Target, PilT protein domain protein: MESYVFDTYAVLGYFLDEPSAETIAGILELAKNNQIRLYMSWINVGEVYYIIQRRYDRKIAIELVENIKAWPIELIKVSHEQVIVAGDIKAKYPMSLGDSYVAALTIQVRGVLLTADKEFQQLENRIIKIKWLRKHR

Starting nanobody binder, numbered sequentially along the chain: QVQLQESGGGLVQPGGSLRLSCAASGSISSKYDMGWYRQAPGKQREPVAISFSKGGILYAEPVKGRFTISRDNAQNKVYLQMNSLKPEDTAVYYCWLDNFEQFRRSWGQGTQVTVSS

Predicted starting complex, target first:
């Protein structure tokens, strides 16, 4: 059974119907049917929360977080091991600390990162596998 | 699968009003998120107004205070009241619903709204 990792923008793409939204819906359906395992860090849930709160309001942000909690996705708390792995990545590669945690989770679950963020290209086939989301319909 | 059909689009002068209606062919329950998206020529489709199943309502910033979404689950309809229309509101408007338990999204065929003097 293959494992996938969502970043913040996979969730936002679904919520806002960005070009990748149909792909994300299909992956959620597969996870609901136990055909894949799907993971997301609580750090990225927090990022969805503040982005939606900033752009719209707190009530909508809370509602979206509650919806994500009901999704067929495992929400992973940050572990001490993830902190060290993320730090090692951040020290070696020019990327945000948040993206370093996404990469650390992807390694931990032996998964494939679902992203459209080109920042992750420097990690592909070195330390993580990536399934690239489309930016255009 | 739920099928959606929009109506109520048309040509209107700036400052005018239109009311869009969306009829669903299948049962709509309170568990669906429903709303309206629009696509102007040469642009990507964007959210306009969303009525969330748990009661929250999202409006895109350019339409706040001018547009009002409402839903009638008993009649399987959702509405968009559009007031104080501007030329930049010109687009094809799509009705949308999302069944978050099935992750199957439904789109209408779209209705054209044109705001022109």
């Amino acid at each position: 059974m293959e494992s996938y990792v969502f970043d913040t923008y996979a969730v936002l793409g679904y919520f806002l119907d960005e070009p990748s939204a149909e792909t994300i819906a299909g992956i959620l359906e597969l996870a609901k049917n136990n055909q894949i395992r799907l993971y997301m860090s609580w750090i990225n849930v927090g990022e969805v929360y503040y982005i939606i709160q900033r752009r719209y309001d707190r009530k909508i942000a809370i509602e979206l977080v509650e919806n994500i909690k009901a999704w067929p996705i495992e929400l992973i708390k940050v572990s001490h091991e993830q902190v060290i792995v993320a730090g090692d990545i951040k020290a070696k590669y020019p990327m945000s600390l948040g993206d370093s945690y996404v990469a650390a989770l992807t390694i931990q679950v032996r998964g494939v990162l679902l992203t459209a963020d080109k920042e992750f290209q420097q990690l592909e086939n070195r330390i993580i596998k990536i399934k690239w989301l489309r930016k255009h319909r | 699968q739920v099928q959606l059909q929009e109506s109520g689009g048309g040509l209107v002068q700036p400052g005018g009003s239109l009311r869009l209606s969306c009829a669903a062919s299948g049962s709509i329950s309170s568990k669906y998120d429903m709303g309206w998206y629009r696509q102007a020529p040469g642009k990507q489709r964007e959210p306009v107004a969303i009525s969330f199943s748990k009661g929250g309502i999202l409006y895109a910033e350019p339409v706040k205070g001018r547009f009002t979404i409402s839903r009638d689950n008993a009649q399987n309809k959702v509405y968009l009241q559009m007031n104080s229309l501007k030329p930049e509101d010109t687009a094809v408007y799509y009705c949308w619903l999302d069944n978050f338990e099935q992750f199957r999204r439904s789109w209408g065929q779209g209705t054209q709204v044109t705001v022109s003097s």

All structures and outcomes described here are computational predictions for the binding interface, not measurements.

The first mutant, p.Phe103Tyr, alters a binder CDR3 ring that rests on target Leu28, Lys32, Trp71 and Pro72. The mutation seems to diminish predicted affinity. The mutant cannot be placed reliably on the target, so no contacts explain the loss, and the starting design remains the parent.

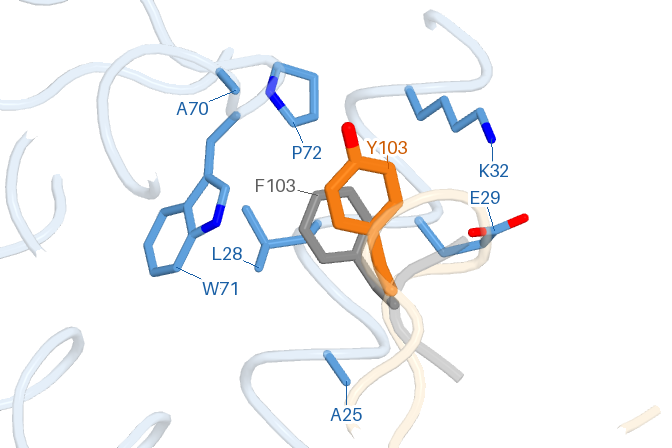
p.Phe103Tyr, with the old side chain in gray, the new one in orange, and target Ala25, Leu28, Glu29, Lys32, Ala70, Trp71 and Pro72 in blue. The close-ups each come from a single predicted structure, whose polar contacts are dashed; the discussion ignores those that don't recur across predictions.

In CDR2, p.Phe52His replaces a ring lying against target Phe15 and Ile60. I'd call it a predicted loser for binding the target. Its binding geometry is uncertain, but histidine may be too polar for these hydrophobic neighbors.

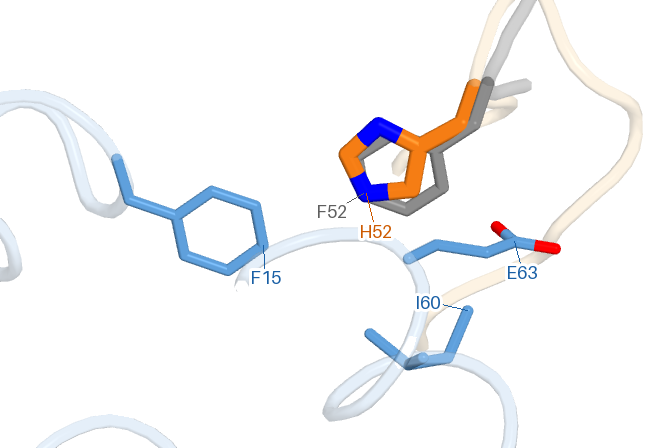
p.Phe52His with target Phe15, Ile60 and Glu63.

The mutation p.Gly56Ala adds a methyl group to a CDR2 glycine that only grazes target Glu63. Modelled binding is better than that of the parent, and the mutation is kept. Binder Ala56 nestles against target Lys59, Ile60 and Glu63, and both it and binder Ser53 gain backbone hydrogen bonds to Glu63. The methyl probably fills a small space against the helix and steadies the loop.

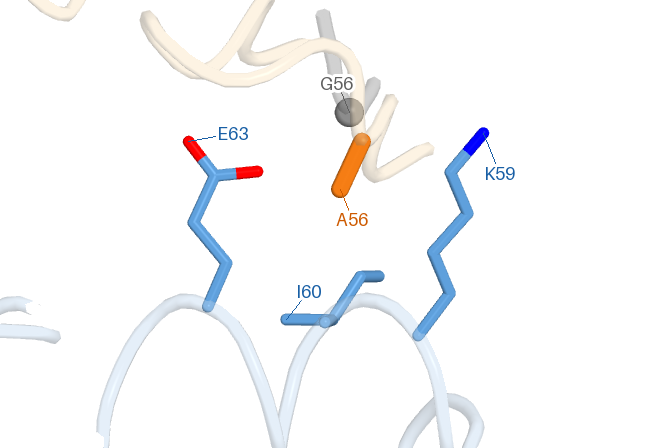
p.Gly56Ala with target Lys59, Ile60 and Glu63.

In CDR3, p.Asp98Arg reverses the charge of a residue that touches and hydrogen-bonds to target Tyr14. The mutant is predicted to be a better binder than the parent, and replaces it. Binder Arg98 lies along target Tyr14 and Phe15 and hydrogen-bonds to their backbone, while binder Phe103 and Arg104 gain packing against target Glu29. Longer reach may help, as may removing a negative charge near target Asp17.

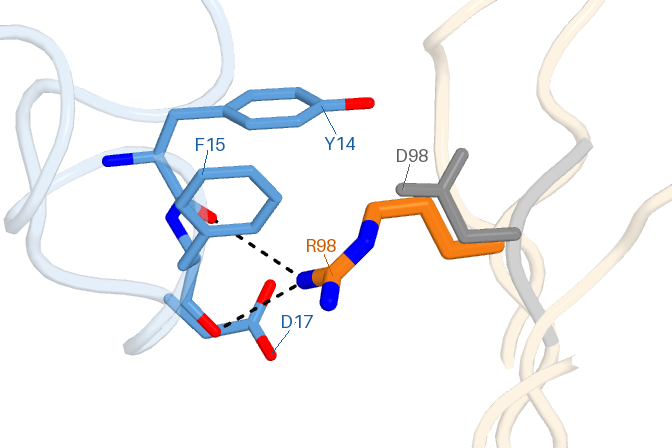
p.Asp98Arg with target Tyr14, Phe15 and Asp17.

The mutation p.Ala56Trp enlarges the alanine seated against target Lys59, Ile60 and Glu63. Computed affinity falls sharply relative to the parent. Of these partners the tryptophan retains only Ile60, and binder Phe52 loses target Glu63 and Leu64. The indole is probably too bulky to let CDR2 sit close to the helix.

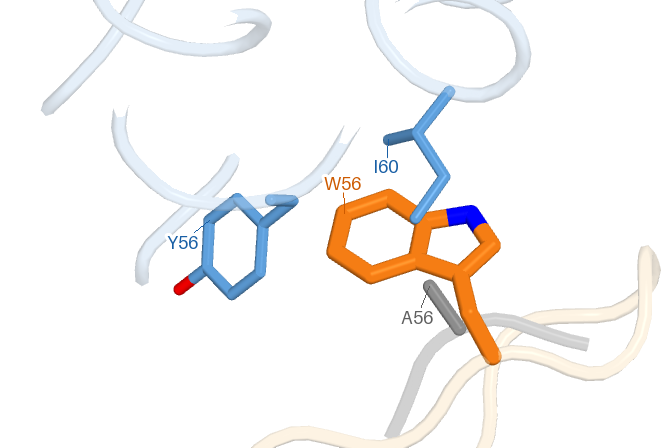
p.Ala56Trp, with the parent overlaid on the mutant's pose, beside target Tyr56 and Ile60.

In CDR1, p.Asp33Lys replaces an aspartate lying near the similarly charged target Glu63. In this model, the mutation appears to leave the binder far worse at binding. The lysine forms no salt bridge with Glu63 and merely brushes target Tyr14 and Phe15, while binder Arg98 loses its bond to the Tyr14 backbone. A new positive charge may unsettle Arg98, outweighing any relief of repulsion.

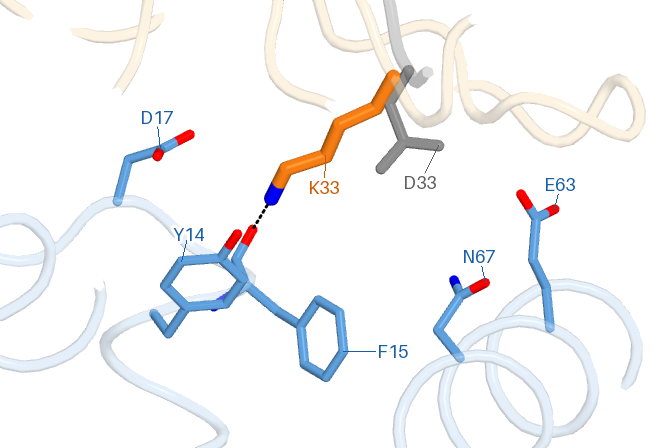
p.Asp33Lys with target Tyr14, Phe15, Asp17, Glu63 and Asn67.

The mutation p.Ala56Lys puts a long, positive side chain where alanine meets target Lys59, Ile60 and Glu63. It seems to diminish predicted affinity greatly. The binder shifts, leaving the lysine against target Tyr56. Although binder Lys54 gains a salt bridge to target Glu63, binder Phe52 separates from Glu63 and Leu64, again suggesting too little room for a long side chain.

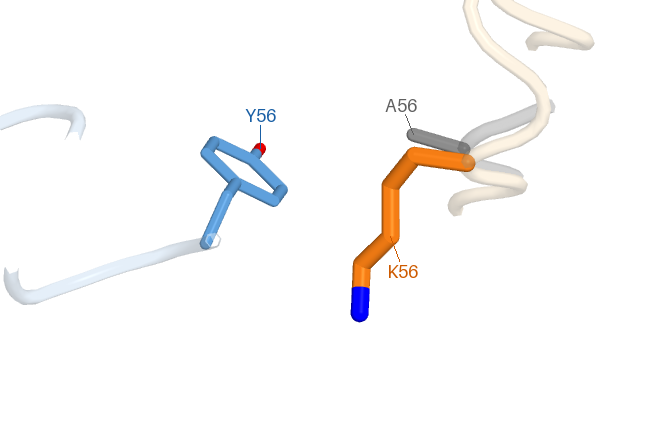
p.Ala56Lys, with the parent overlaid on the mutant's pose, beside target Tyr56.

The mutation p.Phe103Ile replaces a residue that now spans target Ala25, Leu28, Glu29, Lys32, Trp71 and Pro72, with a backbone hydrogen bond to Tyr14. I'd call it a loser for modelled binding. Isoleucine reaches only Ala25 and Leu28, so covering this patch probably takes a broad aromatic ring.

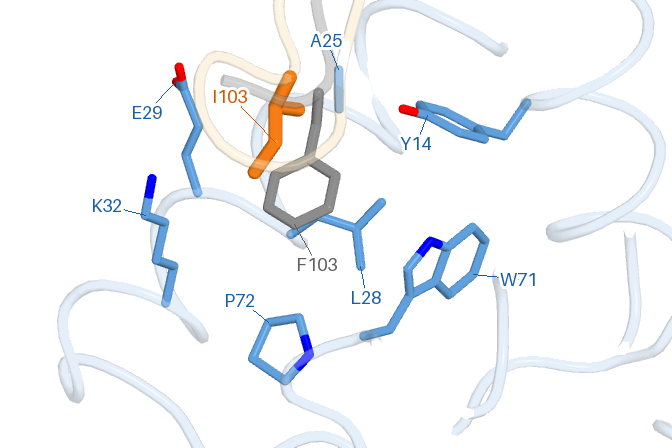
p.Phe103Ile with target Tyr14, Ala25, Leu28, Glu29, Lys32, Trp71 and Pro72.

The mutation p.Phe52Val shrinks a side chain that, in the current parent, covers target Ile60, Glu63 and Leu64. Predicted binding is far worse than that of the parent. Valine keeps only Leu64, and binder Ser53 loses its backbone hydrogen bond to target Glu63. Hydrophobicity without the ring's reach appears insufficient.

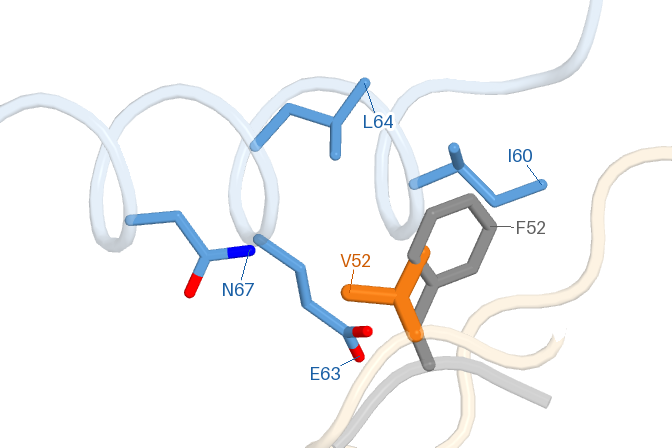
p.Phe52Val with target Ile60, Glu63, Leu64 and Asn67.

In p.Ser53Asn + p.Arg98Ser, the outgoing serine hydrogen-bonds to target Glu63, and the outgoing arginine to the backbone of target Tyr14 and Phe15. The mutant is predicted to be about as good a binder as the parent, which is retained. Binder Asn53 preserves the backbone bond to Glu63, while Ser98 hardly reaches Tyr14. Binder Arg105 gains a bond to the Phe15 backbone and may compensate. The earlier gain at position 98 may thus owe something to losing aspartate, although these paired mutations cannot be separated.

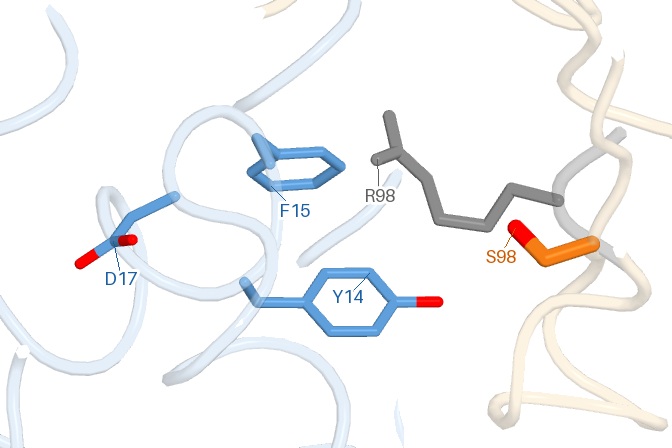
p.Arg98Ser with target Tyr14, Phe15 and Asp17.

The mutation p.Phe52Lys swaps the ring on target Ile60, Glu63 and Leu64 for a flexible, charged chain. Expected affinity falls steeply relative to the parent. The lysine lies against target Phe15 instead, and binder Ser53 and Lys54 lose their backbone bonds to target Glu63. The phenyl ring probably helps hold the whole loop in place.

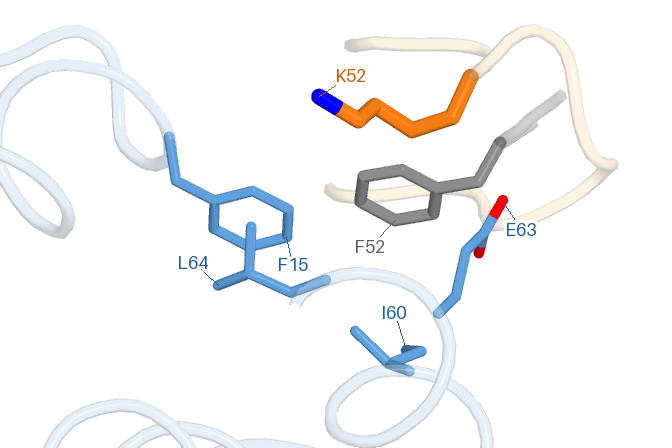
p.Phe52Lys with target Phe15, Ile60, Glu63 and Leu64.

The mutation p.Ala56Asp introduces an acid where alanine contacts target Lys59, Ile60 and Glu63. In this model, it appears to leave the binder much worse at binding. The aspartate forms a salt bridge with Lys59 but sits near Glu63, which loses its backbone bonds with binder Ser53 and Lys54. Repulsion and added bulk likely cost more than the bridge returns.

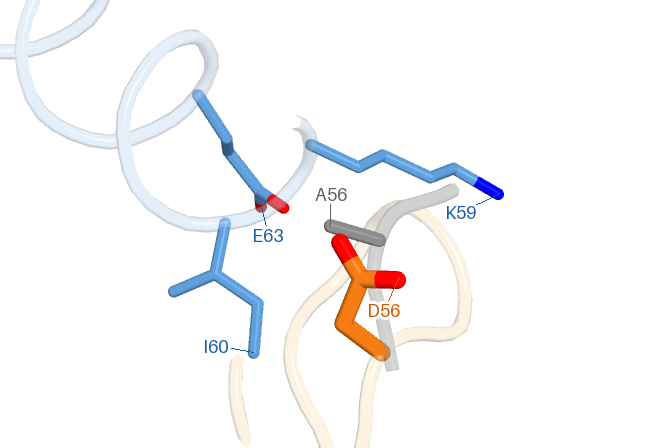
p.Ala56Asp with target Lys59, Ile60 and Glu63.

In CDR3, p.Phe100Asn replaces a ring leaning on target Asn67. It seems to enhance predicted affinity and is carried forward. The asparagine hydrogen-bonds to target Trp71, and binder Phe103 gains a backbone bond to target Glu29, though some CDR2 packing on target Glu63 is lost. A small polar group may suit this site better than a ring.

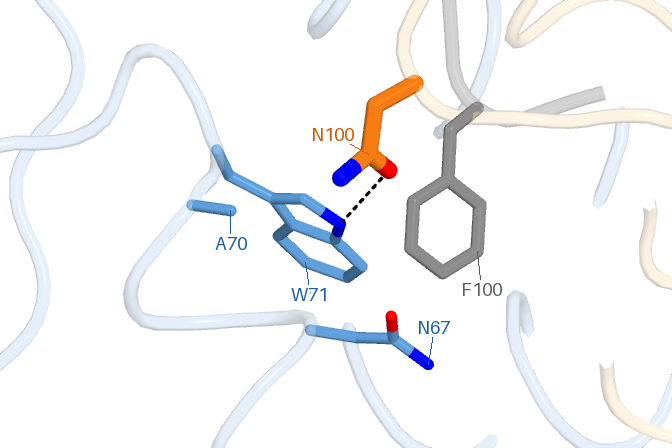
p.Phe100Asn with target Asn67, Ala70 and Trp71.

In p.Phe103Tyr + p.Arg105Ser, the outgoing phenylalanine covers target Ala25, Leu28, Glu29, Lys32, Trp71 and Pro72, and the arginine forms salt bridges with target Asp17 and Glu22. I'd call the pair a predicted winner for binding, and this mutant becomes the parent. Binder Tyr103 gives up Trp71 and Pro72 but gains packing and a backbone bond with target Tyr14, while binder Ser105 hydrogen-bonds to Asp17. Tyrosine alone fares worse in the starting design, so it may depend on the smaller residue at 105 or on the intervening mutations. Neither change can be credited alone.

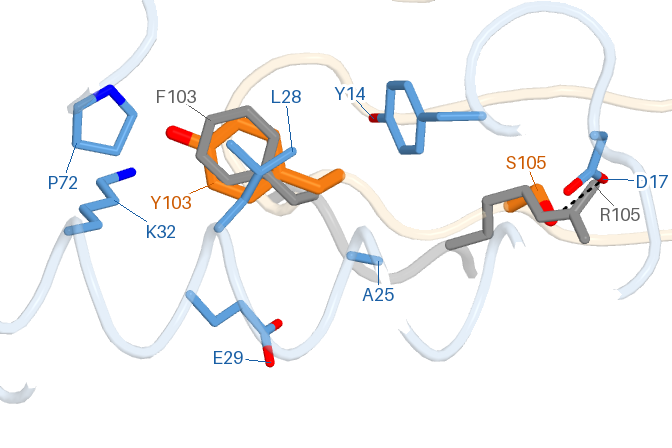
p.Phe103Tyr + p.Arg105Ser with target Tyr14, Asp17, Ala25, Leu28, Glu29, Lys32 and Pro72.

The mutation p.Gln102Leu changes a CDR3 residue in marginal contact with target Glu29. Modelled binding is on par with that of the parent, which is retained. Leucine is similarly peripheral, which probably explains the lack of effect.

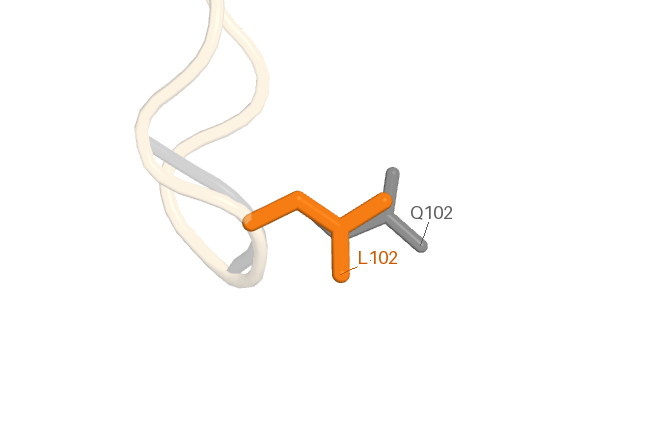
p.Gln102Leu, with no target residue near enough to be drawn.

The best design carries p.Gly56Ala + p.Asp98Arg + p.Phe100Asn + p.Phe103Tyr + p.Arg105Ser. It has a confidently modelled interface and is predicted to bind far better than the starting nanobody.

Final sequence: QVQLQESGGGLVQPGGSLRLSCAASGSISSKYDMGWYRQAPGKQREPVAISFSKGAILYAEPVKGRFTISRDNAQNKVYLQMNSLKPEDTAVYYCWLRNNEQYRSSWGQGTQVTVSS

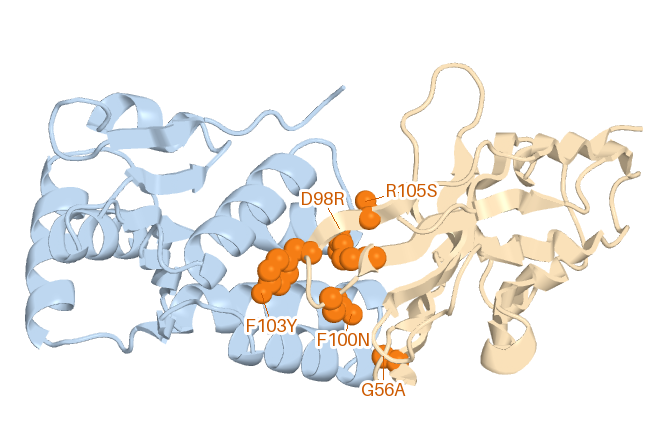
The final complex, with the target in pale blue, the binder in pale orange, and side chains that differ from the start as orange spheres.

The predictions favor a binder whose CDR2 fits closely against the target helix bearing Lys59, Ile60, Glu63 and Leu64. This means phenylalanine at binder position 52, alanine at 56, and backbone hydrogen bonds from residues 53 to 56 to target Glu63.

In CDR3, they favor an aromatic ring at 103 across target Ala25, Leu28, Glu29 and Lys32, with tyrosine succeeding only in the design that also has binder Ser105. They prefer asparagine to phenylalanine at 100, and arginine to aspartate at 98, where serine is tolerated alongside binder Asn53. Binder Trp96, Arg98, Ser105 and framework Trp107 together supply polar partners for target Asp17.

The predictions disfavor bulky or charged residues at binder position 56, smaller or polar replacements at 52, isoleucine at 103 and lysine at 33. Placing an opposite charge near a charged target residue does not appear to pay when it disrupts close packing and backbone hydrogen bonds.